A helical surface that mixes small and branched hydrocarbon side chains with charged ones poses a double problem: a binder must cover the nonpolar part closely without stranding the neighbouring charges away from water. Such a site, on the XRE-type helix-turn-helix protein VapI (plasmid maintenance system antidote protein) from Lachnospiraceae, was the target of a 121-residue nanobody.

Target sequence: MKNIIKEETLGQRIKAARIRMGMTQEQLAEVMCIPKSTISAYENDKVDIKGSVLVELSKHLDTTPNYLLGLEGKEEDAYLKEINSLLAKITNIKIRRILKTQIEALVK

Starting nanobody: QVQLQESGGGLVQPGGSLRLSCAASGRTDNAKALSWFRQAPGKEREFVAVAILDDGRTFYADSVQGRFTVSRDDAKNTVYLQMNSLKPEDTAVYYCAILRDDDYGPEEFYWGQGTQVTVSS

The two are predicted to dock like this:
């Protein structure tokens, strides 16, 4: 049975994403053009975050609103992660298009 | 001030293992996160691993998940990165970093000078 019950809050995911980017709260506050105290309130789950702010946070934290909201899977399998890693190494757009077309043909 | 010194880098064959160490000295109280980053030539620095100390969570970059493990020895004030199943794409300068604040003051990241890891046959 997968361990799907460990629950992180929205604020905890923001904090983890920020630290993974090597940013202090002050640095994130600066790029968001808001007070540090507001970043702290978000990370400690003290206030609701408007959708537009969440989108902007995602951009600066190199993540997605779905990840921050906890909607991206704890059930992503290791094989899919490996395939995604390999795809990230392919920078040639023509090759990416060929792979996309082949994948589309297979998923029907 | 916090001073960090990485060690344990070197040349290793693909599939091999290395353990990096990061010795911390100075003001190491109030650490919030212990991290590893890396930078390959011509690329931006990228995240590798972190231990978030106030809640115990650890995170790894997808590219190293299942192969790398971050740990620490509080008695020695040392952070480790165990790297198994090394691949040529793991070649980079590896930096340890500590995030701390100063008694409710601003947060700061303190960075080591880096240690070179080269994975080549």

Numbering runs sequentially along each chain, without an antibody scheme. Every mutation was in the nanobody, and each mutant was made from, and compared with, the best design so far, termed the baseline. All structures and effects described here are model predictions, untested by experiment.

Phe59Gln replaced a CDR2 ring that lay against Glu8 and Ala16 of the target. The mutant's predicted affinity came out ahead of the starting design's, and it became the baseline. The glutamine hydrogen-bonded to target Arg20, suggesting that an amide suited this charged border better than a ring, even though the binder's Ile52 lost contact with target Ile19.

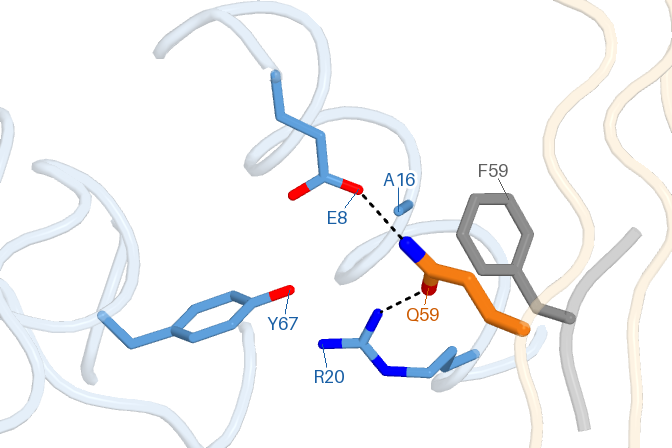
Phe59Gln beside target Glu8, Ala16, Arg20 and Tyr67, with the old side chain gray, the new one orange and target residues blue. The close-ups each come from a single predicted structure, whose polar contacts are dashed; the text follows the consensus of the predictions, so the two can differ.

Ser35Arg/Glu107Met changed a CDR1 serine that grazed target Ile19 and a CDR3 glutamate that formed a salt bridge with target Arg18, packed against Thr24 and Gln25, and hydrogen-bonded to the Gln25 backbone. This was likely a far poorer binder than the baseline. No reliable pose emerged; losing the glutamate's polar bonds or crowding Ile19 with arginine could each have been responsible.

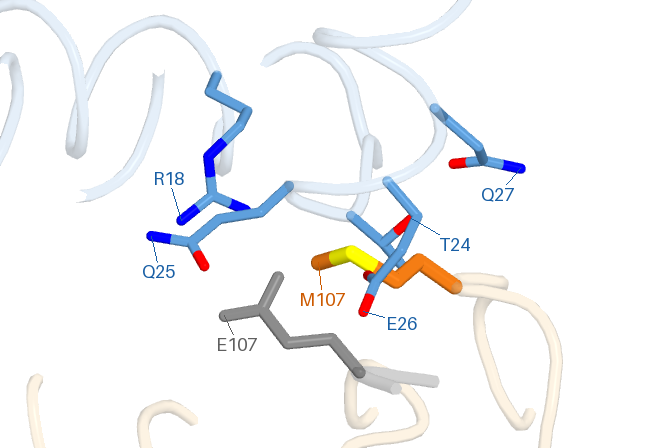
Glu107Met, laid onto the earlier design's pose, near target Arg18, Thr24, Gln25 and Glu26.

Asp55Gln/Pro106Arg altered two residues at the margins, in light contact with target Gln12 and Glu26 respectively. The pair was predicted to enhance affinity and was carried into the baseline. Gln55 packed against Gln12 and hydrogen-bonded to its backbone, whereas Arg106 only brushed target Lys36. The binder's Arg57 meanwhile lost its bonds to Glu8 and the Gln12 backbone. Glutamine's longer reach may have helped, but neither mutation was examined alone.

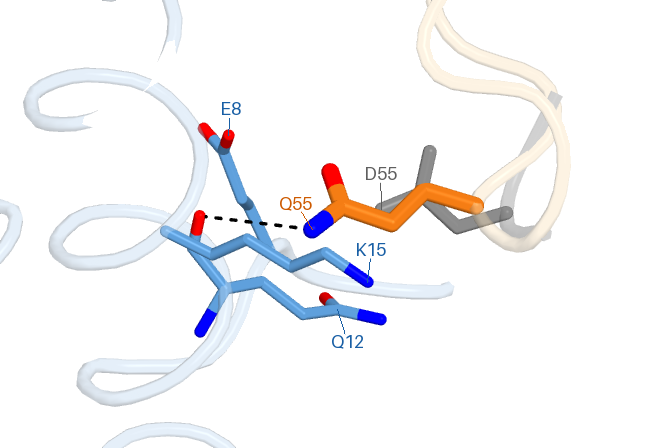
Asp55Gln, with the old binder laid onto the new pose, near target Glu8, Gln12 and Lys15.

Gln55Met/Arg57Leu exchanged that glutamine, and the CDR2 arginine still resting on target Glu8, for nonpolar residues. Afterwards, the computed affinity was about the same, and the baseline stood. Met55 packed against target Gln12 and Lys15, while Leu57 skimmed Glu8 and Ala16. The added packing perhaps offset the lost hydrogen bond.

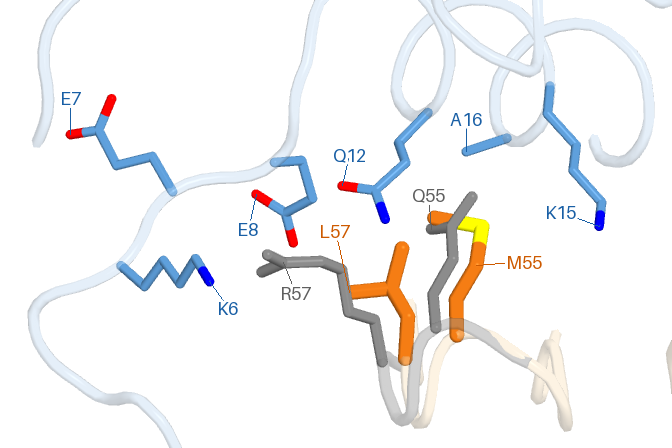
Gln55Met/Arg57Leu near target Glu8, Gln12, Lys15 and Ala16.

Ile52Glu/Leu99Phe/Phe109Met changed three hydrophobic contacts: Ile52 of CDR2 on target Ala16, Leu99 of CDR3 on Ile19, and Phe109 of CDR3 on Ile19, Gly22 and Met23. According to the model, the combination probably impaired recognition severely. The complex could not be placed with confidence. A carboxylate facing a nonpolar surface was one plausible cause, although the individual effects were inseparable.

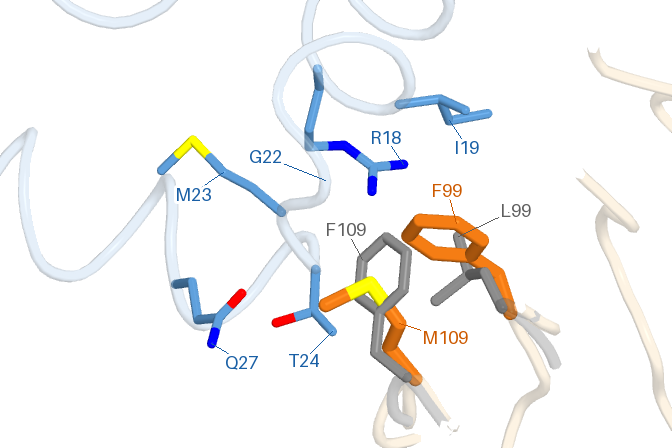
Phe109Met and Leu99Phe near target Arg18, Ile19, Gly22 and Met23.

Lys32Glu reversed a CDR1 charge that sat close to the like charge of target Lys15. Against the baseline, predicted affinity came out even, and the mutation was set aside. Glu32 did form a salt bridge with Lys15, but exposed ion pairs often gain little over hydration, and this lysine already had a partner in the binder's Asp54.

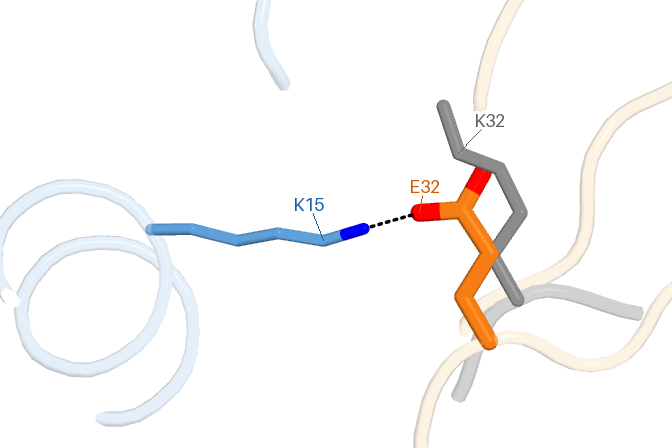
Lys32Glu beside target Lys15.

Arg57Tyr put an aromatic ring in place of the arginine lying on target Glu8. The result was likely a much weaker binder. Tyr57 packed against Glu8 and Ala16, and the binder's Gln59 gained a hydrogen bond to target Tyr67, while Gln55 lost its bond to the Gln12 backbone. These contacts did not explain so large a drop; since leucine had been tolerated alongside Met55, ring shape was a likelier cause than lost charge.

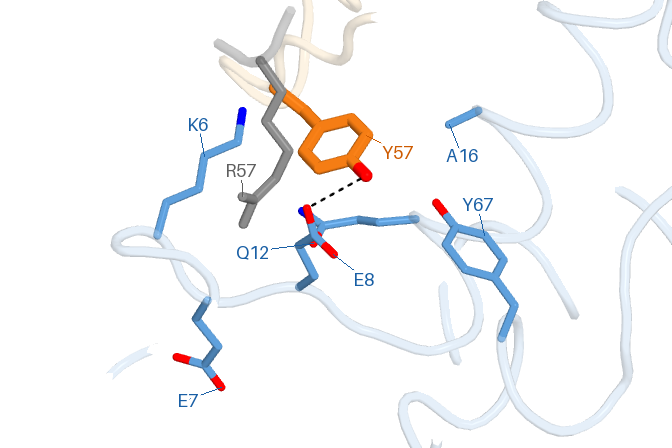
Arg57Tyr near target Glu8, Gln12, Ala16 and Tyr67.

Phe109Ile removed the ring covering target Ile19, Gly22 and Met23. The model classed it as affinity-preserving, leaving the baseline unchanged. Ile109 gave up Ile19 and lay along Gly22, Met23 and Thr24, which suggested that contact with this target loop could substitute for contact with the helix.

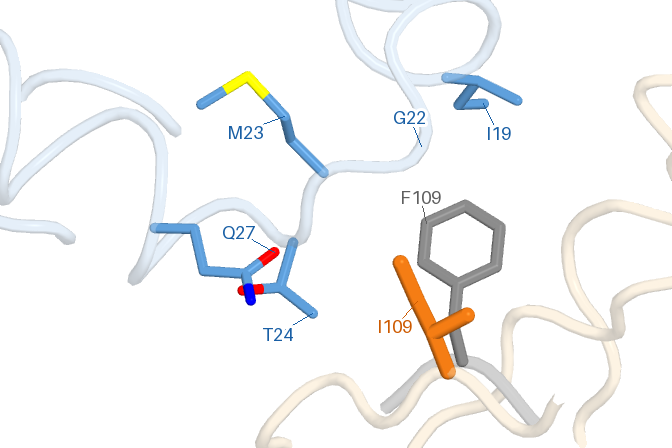
Phe109Ile near target Ile19, Gly22, Met23 and Thr24.

Val50Phe/Ile52Pro/Glu108Asp changed a CDR2 valine at the edge of target Ile19, the isoleucine on Ala16, and a CDR3 glutamate that grazed Thr24. The expected affinity was then far lower. Phe50 spread across Ala16, Ile19 and Arg20, and Asp108 remained marginal, but Pro52 made no stable contact and the binder's Ala33 left Ile19. The bulky ring or the proline's backbone constraint may have disturbed the fit.

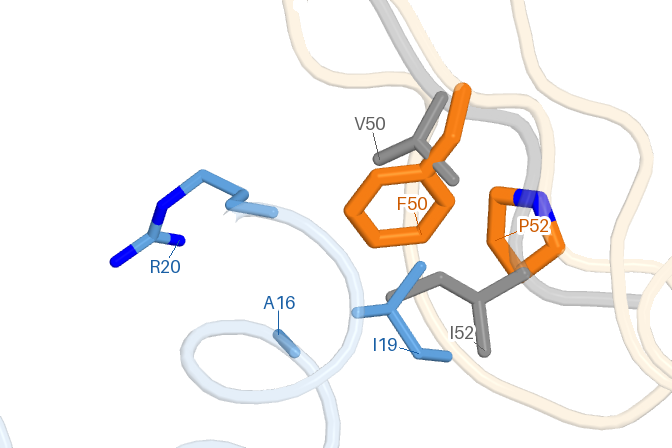
Val50Phe and Ile52Pro near target Ala16, Ile19 and Arg20.

Phe109Asn placed a small amide where the ring had met target Ile19, Gly22 and Met23. In the model it probably left recognition intact, and it was not retained. Asn109 hydrogen-bonded to the Gly22 backbone and packed against Thr24, so a polar bond to the loop apparently compensated for the lost nonpolar surface.

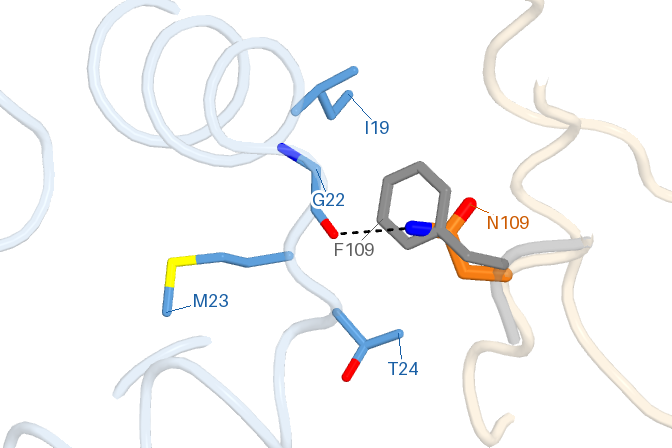
Phe109Asn near target Ile19, Gly22, Met23 and Thr24.

Leu99Ile exchanged the leucine packed on target Ile19 for its isomer. Its predicted affinity fell behind that of the baseline. Ile99 scarcely reached Ile19, and the binder's Gln55 lost its backbone bond to target Gln12. With hydrophobicity nearly unchanged, branching closer to the main chain seemed the likely fault.

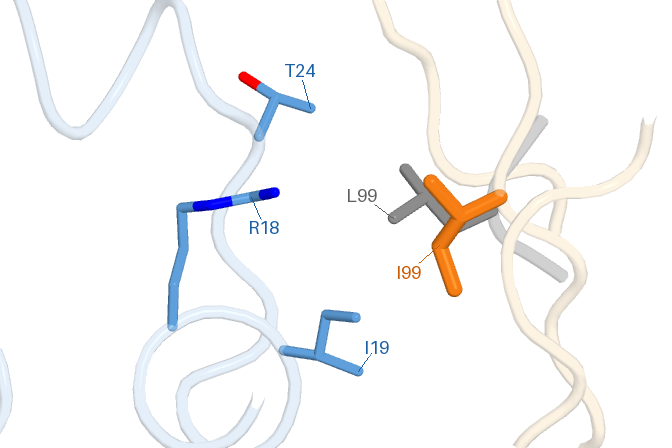
Leu99Ile near target Arg18, Ile19 and Thr24.

Asp54Glu/Gln59Phe lengthened the CDR2 aspartate paired with target Lys15 and restored phenylalanine in place of the glutamine, by then hydrogen-bonded to target Glu8 and Arg20. This mutant was likely a poorer binder. Glu54 kept the salt bridge and Arg57 regained its own with Glu8, but Phe59 offered only packing, on Ala16 and Arg20. Loss of the amide's bonds fitted the earlier result at position 59, though Glu54 may have contributed.

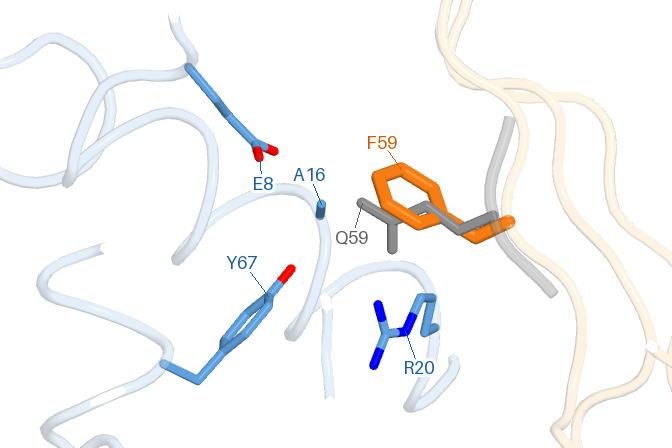
Gln59Phe near target Glu8, Ala16, Arg20 and Tyr67.

Leu99Thr set a shorter, polar residue in place of the leucine on target Ile19. It was predicted to lower affinity sharply. Thr99 held no lasting contact, and the binder's Phe109 also slipped off Ile19. Together with the isoleucine result, this implied that the penalty grew as position 99 withdrew from Ile19.

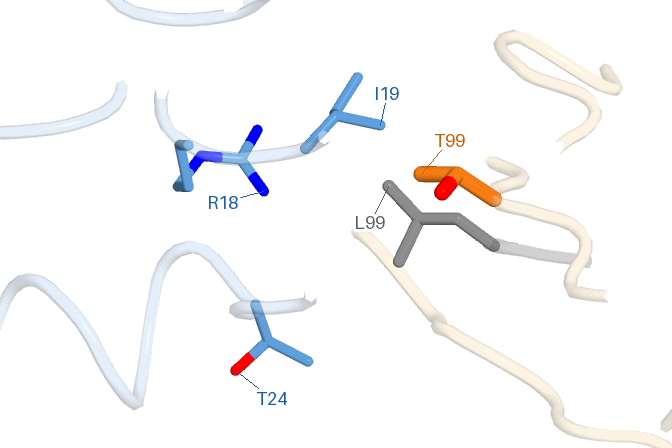
Leu99Thr near target Arg18, Ile19 and Thr24.

Asp54Leu replaced the carboxylate paired with target Lys15 by a hydrocarbon of similar size. After this change, the modelled affinity was lower. Leu54 found no steady partner, and the binder's Gln55 lost its hydrogen bond to target Gln12. Lys15 was presumably better served by an opposing charge than by a nonpolar neighbour.

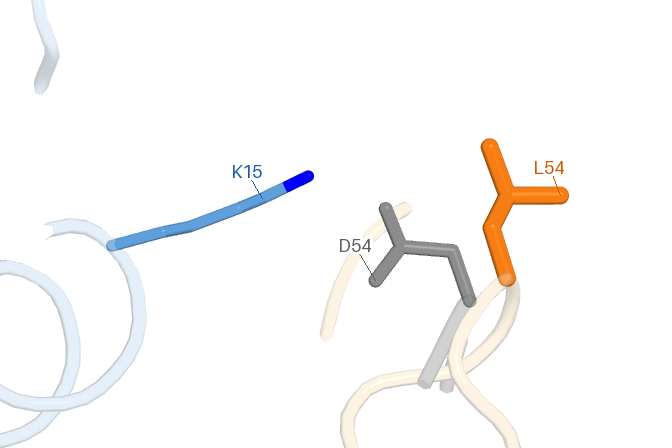
Asp54Leu beside target Lys15.

Ile52Ala trimmed the side chain resting on target Ala16 to a methyl group. By the model's account, this probably impaired recognition greatly. Ala52 no longer made consistent contact, and a restored salt bridge between the binder's Arg57 and target Glu8 did not compensate. Because Ala16 is small, the binder probably had to supply the nonpolar bulk, a reading consistent with the mutants carrying Glu52 and Pro52.

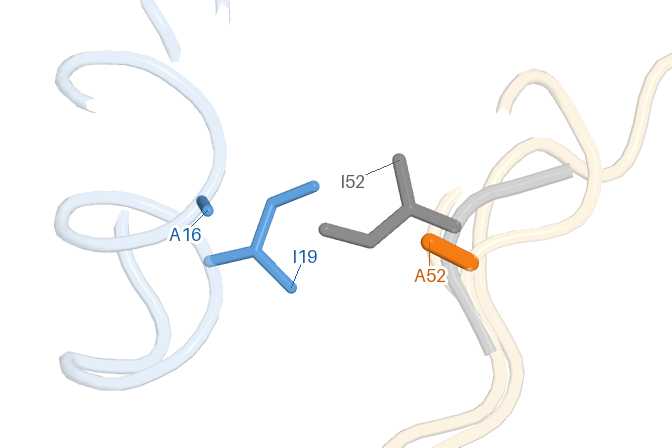
Ile52Ala near target Ala16 and Ile19.

Lys32Glu/Val50Thr/Phe109Trp changed the lysine near target Lys15, the valine bordering Ile19, and the ring over Ile19, Gly22 and Met23. Its predicted affinity came out ahead of the baseline's, and all three mutations were kept. Glu32 paired with Lys15, Thr50 packed on Ile19, and Trp109 preserved the ring's contacts while hydrogen-bonding to the backbone of Gly22 and Met23. An indole can both pack and donate a hydrogen bond, which may have suited this loop. Lys32Glu alone had been neutral, but the gain could not be assigned to any single mutation.

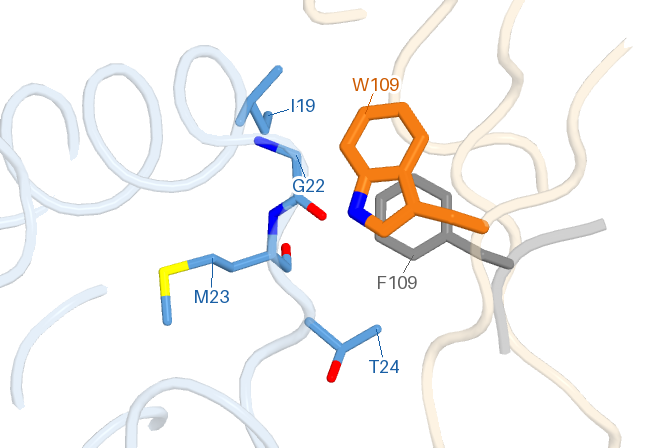
Phe109Trp near target Ile19, Gly22, Met23 and Thr24.

This mutant was the best design overall, with a confidently modelled interface and predicted binding far better than at the start. In total it carried Lys32Glu/Val50Thr/Asp55Gln/Phe59Gln/Pro106Arg/Phe109Trp.

Final nanobody: QVQLQESGGGLVQPGGSLRLSCAASGRTDNAEALSWFRQAPGKEREFVATAILDQGRTQYADSVQGRFTVSRDDAKNTVYLQMNSLKPEDTAVYYCAILRDDDYGREEWYWGQGTQVTVSS

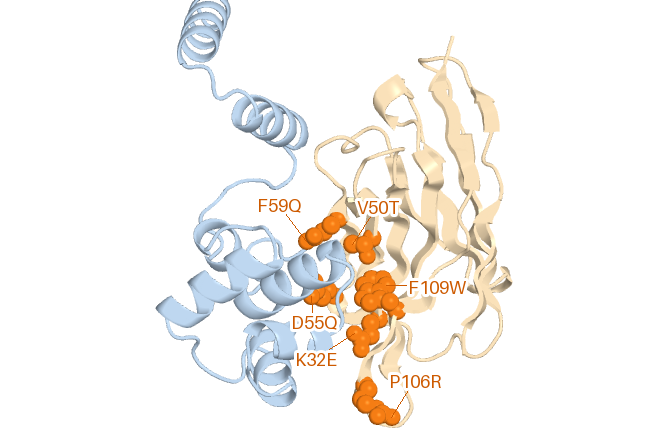
The whole final complex, with the target pale blue, the binder pale orange and side chains that differ from the start as orange spheres.

The predictions favored a closely fitted nonpolar centre, with the binder's Ile52 and Leu99 covering target Ala16 and Ile19, supported by Ala33 and Thr50. Framework Phe37 and Phe47, never varied, lay against target Arg20. Around this centre they favored polar partners: an acid at position 54 for target Lys15, glutamine at 59 for Glu8 and Arg20, and, less certainly, Glu107 for Arg18 and the Gln25 backbone. Positions 32, 55 and 109 were more permissive, the best design using glutamate for Lys15, glutamine for Gln12 and tryptophan for the Gly22–Met23 loop. The predictions argued against shrinking Ile52, placing β-branched residues at 99, removing the charge at 54, or putting aromatic rings at 57 or 59.